Scientist: The target is parvalbumin alpha from Raja clavata: SSKITSILNPADITKALEQCAAGFHHTAFFKASGLSKKSDAELAEIFNVLDGDQSGYIEVEELKNFLKCFSDGARVLNDKETSNFLAAGDSDGDHKIGVDEFKSMAKMT

The starting antibody Fv, numbered sequentially along each chain, with H: and L: marking heavy and light residues and target residues unprefixed, is: VH: EVQLVQSGAEVKKPGESLKISCKGSGYTFTQYLLGWVRQMPGKGLEWMGYIFPGLSRTRYSEKFKVQVTISADKSISTAYLQWSSLKASDTAMYYCARPGYAYMGEEDRPVWGQGTLVTVSS VL: DIVMTQTPLSLSVTPGQPASISCRSSQSLEDEFGYTNLHWYLQKPGQSPQLLIYEVSNRFSGVPDRFSGSGSGTDFTLKISRVEAEDVGVYYCMQQQGMTATFGQGTKVEIK

Modelled complex:
């Protein structure tokens, strides 16, 4: 969306999407896209775009479509990739990723 | 069933153009990258490059990046390999292939086309 | 590109005897997340390549247990514990970590 490209460089987004074309690792994506270097405020803005139903959490269905939030033509994550991504961010075991967990994931890359 | 079906064998002369095709079926074409592999007579397999149809992006190996054009028409789930001016050294079997994902599920398995034999002779 | 080097390039094996194929990469195939992108393919005469082993040591569905893979870093091995007639063909290691995947040169396995 235009909010995402106001924060992230479109060229970095394209590079990150290409690097994850046949295998998604959240740390690789966060690094290549530039997410790992963004401020807490910028990460919160990205989180709000990813939180499609504005529930305050990114849930499994939204996580499957993570890459599509950065480009309409991007692929859907498979079940294994989704489970691994969720496990990395779901520190309290509630099967959701909140904004603080999202920020932590980006900072730990 | 997931299939990649390639266009038929070609016999060409040096200097002629050529475009061969690879049609995917049984899966969402934009969900996977698709690549082309050359096998020269009696030789091994060489990845030439890939296309990411959903992103409309193409990557070439260094050896091939000025020699061929890879493209796709996602409305008909078809990828192409194209030469503007063939050489005798382009004589080879050409495969299209959908490589596997890192975490192999049955739906993410690699799939190969049957091959297209291209013969370029003077 | 990552260069993949196979040895031997040709093997002539008595039926029922073991075979071993080495593959060396020009750089480590383990990525920063612990993932090793080394795979083995078999191309039987007149056929398209087929996957045998993925991620170093995992047999693909339907592949007999006489096939096994091992290795780490830059050095990898495919073993066939007892070669059978249907195992004839050319074996390739392939890396899928770099910007473009690359194959080894191939190892032709024949029955003598």
């Amino acid at each position: 969306s235009s909010k995402i490209t106001s924060i992230l460089n479109p060229a970095d987004i394209t590079k990150a999407l290409e690097q994850c074309a046949a295998g998604f690792h959240h740390t690789a994506f966060f690094k290549a896209s530039g997410l790992s270097k963004k401020s807490d405020a910028e990460l919160a803005e990205i989180f709000n775009v990813l939180d499609g139903d504005q529930s305050g959490y990114i849930e499994v269905e939204e996580l499957k479509n993570f890459l599509k939030c950065f480009s309409d033509g991007a692929r859907v994550l498979n079940d294994k990739e989704t489970s691994n991504f969720l496990a990395a961010g779901d520190s309290d075991g509630d099967h959701k990723i909140g904004v603080d967990e999202f920020k932590s994931m980006a900072k730990m890359t | 069933e997931v299939q990649l079906v390639q266009s038929g064998a070609e016999v060409k002369k040096p200097g002629e153009s050529l475009k061969i095709s690879c049609k995917g079926s049984g899966y969402t074409f934009t969900q996977y990258l698709l690549g082309w592999v050359r096998q020269m007579p009696g030789k091994g397999l060489e990845w030439m490059g890939y296309i990411f149809p959903g992103l409309s992006r193409t990557r070439y190996s260094e050896k091939f990046k000025v020699q061929v054009t890879i493209s796709a028409d996602k409305s008909i789930s078809t990828a192409y390999l194209q030469w503007s001016s063939l050489k005798a050294s382009d004589t080879a079997m050409y495969y299209c292939a959908r490589p596997g994902y890192a975490y192999m599920g049955e739906e993410d398995r690699p799939v190969w086309g049957q091959g297209t034999l291209v013969t370029v002779s003077s | 590109d990552i260069v993949m080097t196979q040895t031997p390039l040709s093997l002539s094996v008595t039926p029922g005897q073991p075979a071993s194929i080495s593959c060396r990469s020009s750089q480590s195939l383990e990525d920063e997340f612990g993932y090793t992108n080394l795979h083995w393919y078999l191309q039987k005469p007149g056929q398209s390549p087929q996957l045998l082993i993925y991620e170093v040591s995992n047999r693909f569905s339907g592949v007999p247990d006489r096939f096994s893979g091992s290795g780490s870093g830059t050095d990898f091995t495919l073993k066939i514990s007892r070669v059978e007639a249907e195992d004839v063909g050319v074996y390739y290691c392939m890396q899928q970590q770099g910007m473009t995947a690359t194959f080894g040169q191939g190892t032709k396995v024949e029955i003598k």

All structures and effects here are model predictions, untested by experiment.

What does H:L55Q, in CDR-H2, do?

Colleague: It is predicted to impair binding severely. The leucine lies against L17 and A74, whereas the glutamine candidate cannot be placed reliably on the target. A polar amide probably suits that nonpolar patch poorly, though there are no dependable new contacts to confirm this. The starting design remains the parent sequence.

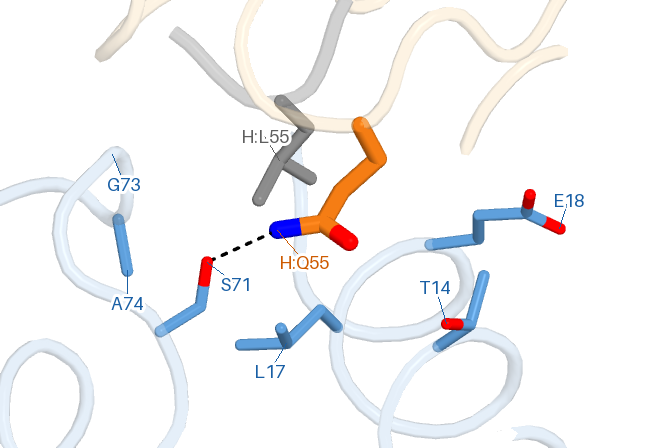
H:L55Q near T14, L17, E18, S71, G73 and A74, with the old side chain gray, the new one orange and target residues blue. These views use one predicted model apiece and draw its polar contacts as dashes; the text follows the consensus of the predictions, so the two can differ.

Scientist: And L:D31H, in CDR-L1?

Colleague: Predicted affinity hardly moves, so the mutation is not kept. The aspartate only grazes H25, and the histidine finds no lasting partner. Elsewhere, H:R57 loses its salt bridge to E18 while H:Y101 gains a hydrogen bond to the A21 backbone, so gains and losses may offset each other.

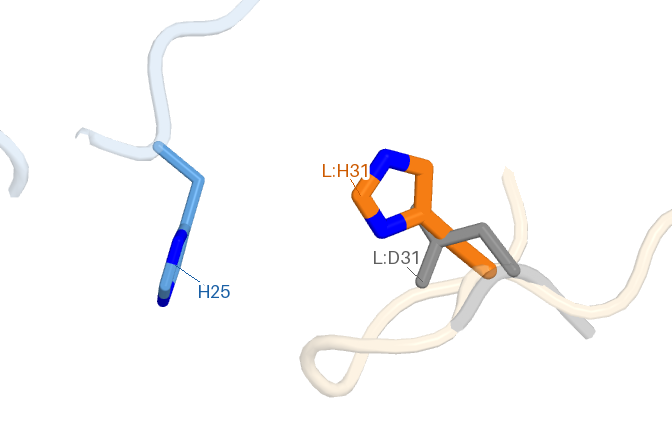
L:D31H beside target residue H25.

Scientist: What about an aromatic ring in CDR-H2, with H:L55F?

Colleague: That is expected to hurt. Phenylalanine keeps the contact with L17 and reaches T14 and S71, but leaves A74. H:Q31 also loses its hold on V76. New hydrogen bonds from CDR-H3 apparently do not compensate, which suggests that position 55 needs a particular shape as well as a hydrophobic side chain.

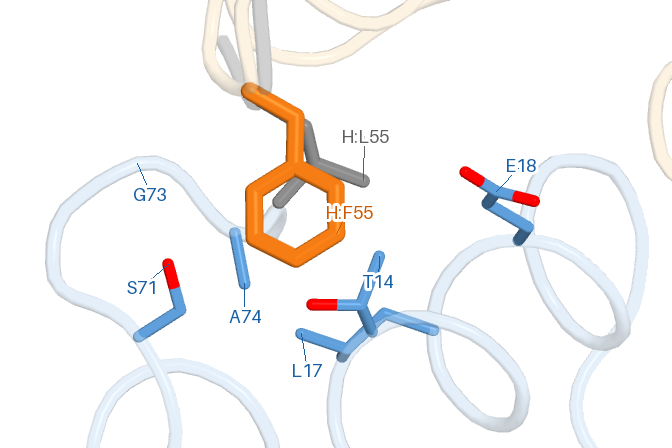
H:L55F among target residues T14, L17, E18, S71, G73 and A74.

Scientist: How does H:F52K, in the same loop, fare?

Colleague: This candidate is far less likely to bind, by the model. The phenylalanine rests against E18 and A21, and with lysine no trustworthy binding arrangement emerges. Although lysine could in principle pair with E18, a flexible, charged chain is probably a poor substitute for the ring's flat packing surface.

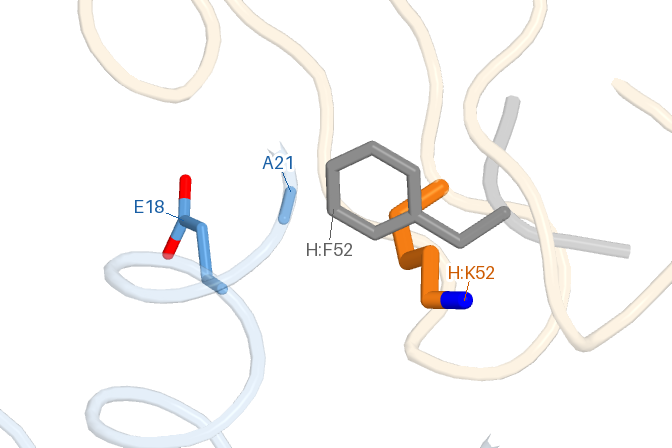
H:F52K with target residues E18 and A21.

Scientist: In CDR-H3, what happens with H:Y103R?

Colleague: Predicted affinity falls. Tyrosine lies against K80 and E81 on a target helix. Arginine forms no salt bridge with E81 and instead hydrogen-bonds to the backbone of F24, in a loop. The bridge between H:R57 and E18 also goes, but L:D31H loses that without a net penalty, so the lost helix packing is the likelier cause.

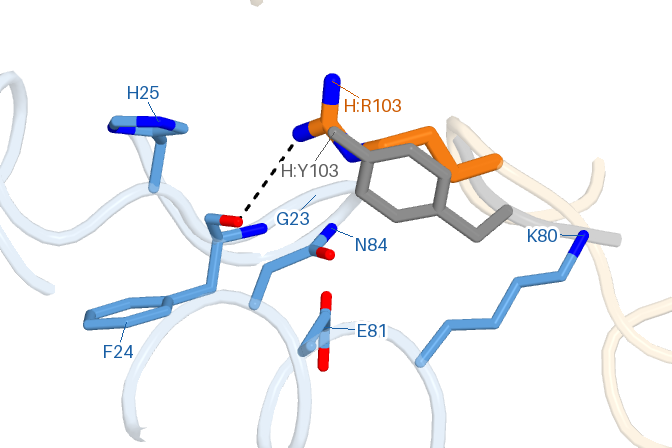
H:Y103R with target residues G23, F24, H25, K80, E81 and N84.

Scientist: What does H:G54N do in CDR-H2?

Colleague: It is expected to hurt badly. Glycine just brushes G73, while asparagine makes no stable contact and the antibody shifts on the target. H:Q31 leaves R75 and V76 for S71 and G73. Glycine permits backbone conformations and close approaches that other residues resist, and this loop may depend on that.

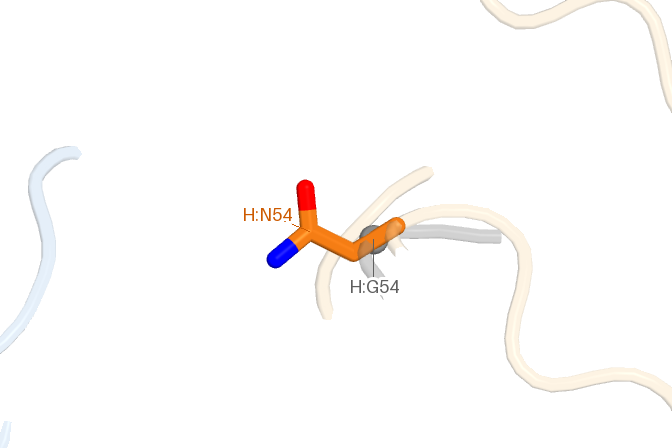
H:G54N, with the old binder laid onto the new pose and no target residue near enough to draw.

Scientist: And threonine there, H:G54T?

Colleague: It is predicted to impair binding, though less than asparagine. Threonine only skims S71 and G73. H:Q31 trades its hydrogen bond to the V76 backbone for bonds to the G73 and A74 backbones, and H:L55 loses A74. Both replacements seem to disturb neighboring contacts while adding little, so glycine stays.

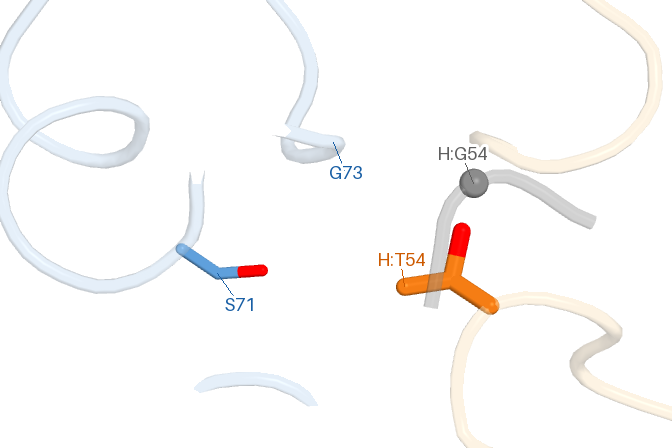
H:G54T next to target residues S71 and G73.

Scientist: Further along CDR-H2, what about H:R59Y?

Colleague: By the model, it is about as likely to bind as the parent sequence, which stays unchanged. The arginine has only a marginal contact with E18, and tyrosine has no consistent one with the target. Some packing changes elsewhere, but position 59 appears to contribute little in this background.

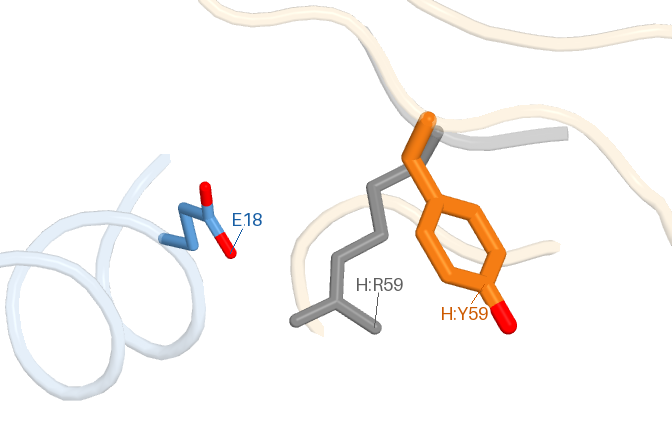
H:R59Y near target residue E18.

Scientist: What comes of H:Y103S, in CDR-H3?

Colleague: Predicted affinity falls sharply. The tyrosine that lies against K80 and E81 is gone, and the model cannot settle on a convincing complex. Serine retains a hydroxyl but lacks the ring and its reach. Together with the arginine result, this suggests that aromatic packing matters here.

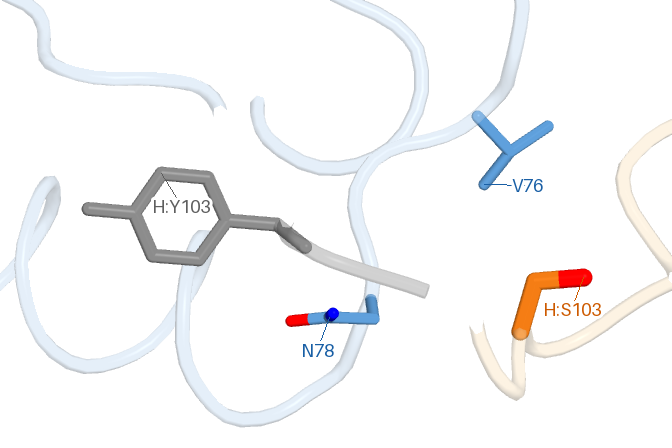
H:Y103S with target residues V76 and N78, the old binder laid onto the new pose.

Scientist: Back in CDR-H2, how does H:L55N do?

Colleague: The candidate is less likely to bind, by the model. Asparagine abandons L17 and A74, touching T14 and hydrogen-bonding to E18 instead. The antibody moves, and H:Q31 loses R75 and V76. The new polar bond seems a poor exchange for leucine's nonpolar contacts and the alignment they may support.

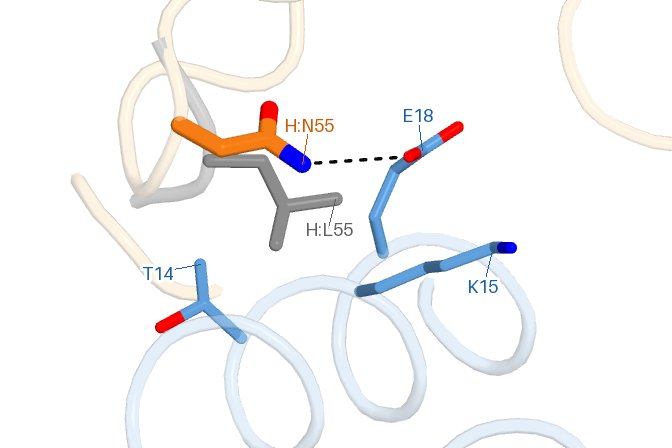
H:L55N with target residues T14, K15 and E18, the old binder laid onto the new pose.

Scientist: What about H:Q31Y, in CDR-H1?

Colleague: This mutation is expected to hurt. Glutamine sits against R75 and V76 and hydrogen-bonds to the V76 backbone. Tyrosine instead covers G73, A74 and R75 and bonds to K68. Meanwhile H:L55 loses A74, H:Y101 loses A22 and H:Y103 loses E81. Despite new hydrogen bonds elsewhere, accommodating the ring may loosen packing across the interface.

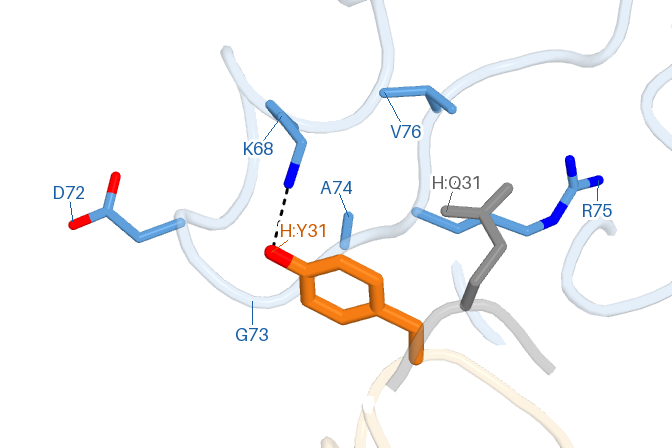
H:Q31Y with target residues K68, D72, G73, A74, R75 and V76.

Scientist: And H:A102K, in CDR-H3?

Colleague: It is predicted to improve binding, and this candidate becomes the parent sequence. Alanine's backbone hydrogen-bonds to the backbone of A22. Lysine preserves that bond and adds packing against G23, while neighboring H:Y101 gains a hydrogen bond to R75. The benefit plausibly comes from adding contacts without sacrificing existing ones. No salt bridge appears, so the charge itself cannot be credited.

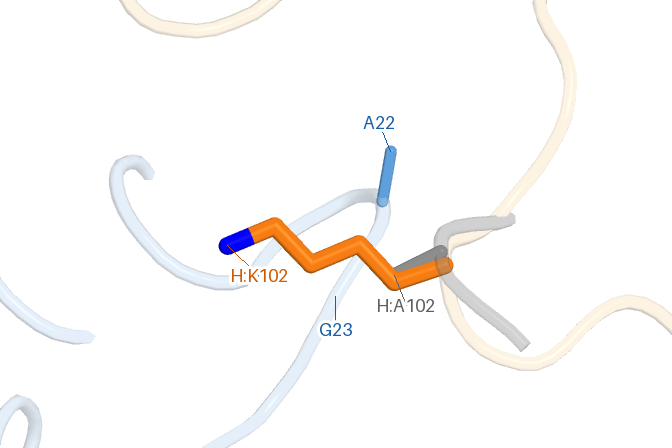
H:A102K beside target residues A22 and G23.

Scientist: On that parent sequence, what does L:E32D do in CDR-L1?

Colleague: Predicted affinity is essentially unchanged, and glutamate is retained. It forms a salt bridge with K31, whereas the shorter aspartate holds no regular contact. H:L33 and H:Y103 pick up packing on the A22 to H25 stretch, though H:Y103 loses K80. Either the bridge is worth little or these adjustments make up for it.

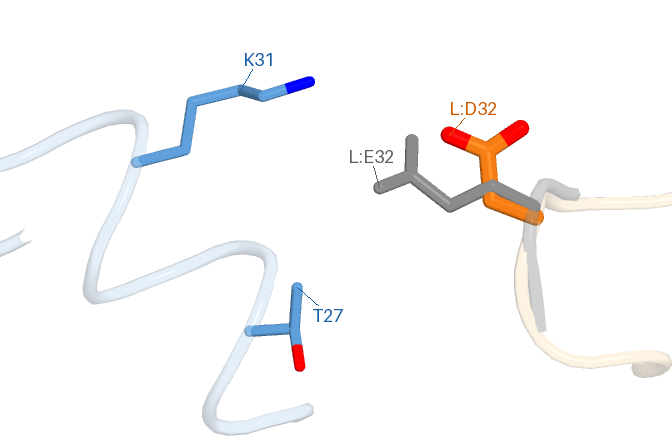
L:E32D with target residues T27 and K31.

Scientist: How about H:L55I, in CDR-H2?

Colleague: Predicted affinity falls. Isoleucine still meets L17 but contacts E18 in place of A74, and H:Y101 loses its hydrogen bond to R75. Isoleucine matches leucine in size but branches closer to the backbone. None of the replacements here is seen to span L17 and A74, which may be why leucine is preferred.

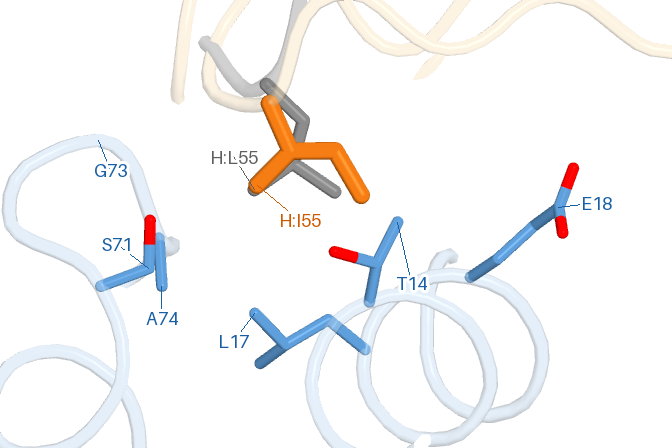
H:L55I among target residues T14, L17, E18, S71, G73 and A74.

Scientist: What happens with H:Y101R, in CDR-H3?

Colleague: It is expected to help, and joins H:A102K in the parent sequence. Tyrosine lies against A22 and R75, with hydrogen bonds to R75 and the A21 backbone. Arginine keeps the packing, loses those bonds and puts its positive charge near that of R75, which would normally be unfavorable. H:Q31 gains a bond to the A74 backbone but loses packing against V76. These contacts do not readily explain the gain.

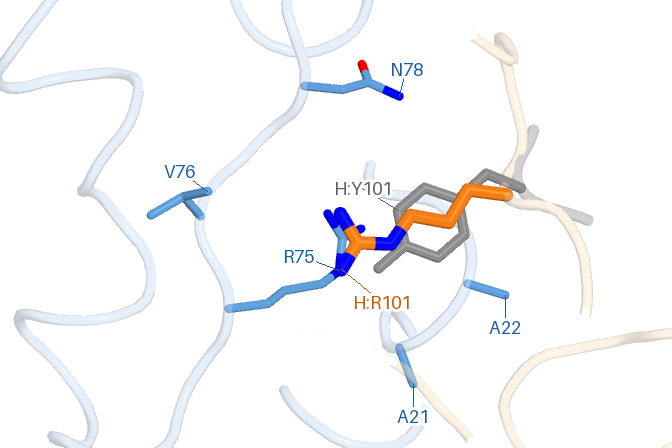
H:Y101R with target residues A21, A22, R75, V76 and N78.

Scientist: And L:F33S, in CDR-L1?

Colleague: That candidate is slightly less likely to bind, by the model, so phenylalanine stays. The ring covers H25, T27 and A28, while serine reaches only H25. Neighboring L:E32 picks up T27 and a hydrogen bond to the A28 backbone, which may cushion the loss, although H:F52 and H:L55 also give up some packing.

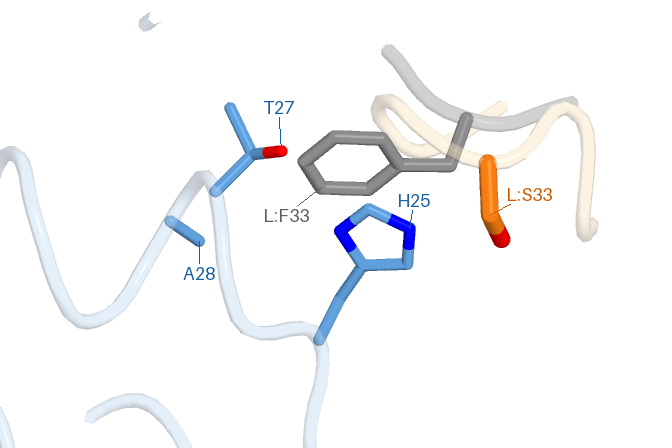
L:F33S with target residues H25, T27 and A28.

Scientist: What does H:F52Y do in CDR-H2?

Colleague: Predicted affinity rises slightly, and the mutation is kept. In the parent sequence, phenylalanine contacts A21 and R75. Tyrosine still rests on A21 and now hydrogen-bonds to the R75 backbone. Unlike lysine, it preserves the ring, and its added hydroxyl probably accounts for the small gain.

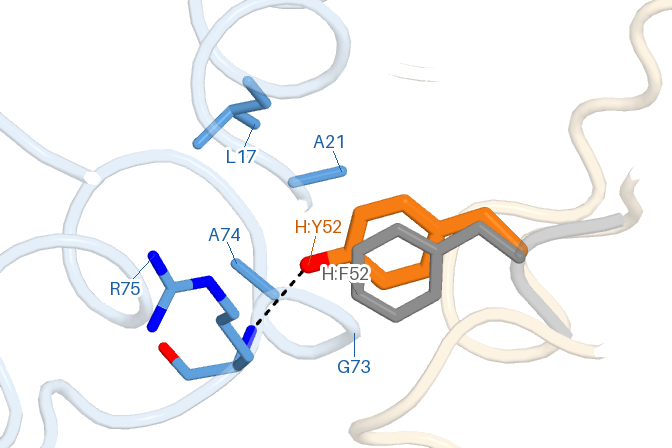
H:F52Y with target residues L17, A21, G73, A74 and R75.

Scientist: Which candidate is best overall?

Colleague: H:F52Y+H:Y101R+H:A102K, which the model places confidently and finds far more likely to bind than the starting design. Its sequence is: VH: EVQLVQSGAEVKKPGESLKISCKGSGYTFTQYLLGWVRQMPGKGLEWMGYIYPGLSRTRYSEKFKVQVTISADKSISTAYLQWSSLKASDTAMYYCARPGRKYMGEEDRPVWGQGTLVTVSS VL: DIVMTQTPLSLSVTPGQPASISCRSSQSLEDEFGYTNLHWYLQKPGQSPQLLIYEVSNRFSGVPDRFSGSGSGTDFTLKISRVEAEDVGVYYCMQQQGMTATFGQGTKVEIK

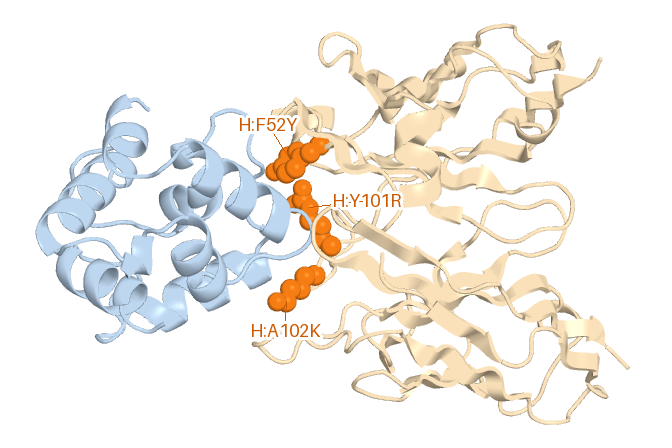
The whole final complex, with the target pale blue, the binder pale orange and side chains that differ from the start as orange spheres.

Scientist: So what does this target want from a binder?

Colleague: The predictions favor an interface carried mainly by the heavy chain, against the target loops around A21 to G23 and G73 to N78 and the adjoining helices. In CDR-H2, they favor leucine at H:55 spanning L17 and A74, glycine at H:54, and an aromatic ring at H:52 against A21, with tyrosine slightly ahead. In CDR-H1, glutamine at H:31 suits the V76 backbone.

In CDR-H3, they favor arginine at H:101, for unclear reasons, lysine at H:102, which adds G23 while keeping the backbone bond to A22, and tyrosine at H:103 against K80 and E81. Phenylalanine at L:33 is expected to help modestly. Salt bridges to E18 and K31 appear in the final model, but candidates can lose one with little predicted effect.

The predictions argue against polar or differently shaped residues at H:55, adding a side chain at H:54, a bulky ring at H:31, and removing the rings at H:52 or H:103. New hydrogen bonds seldom compensate when established packing is displaced.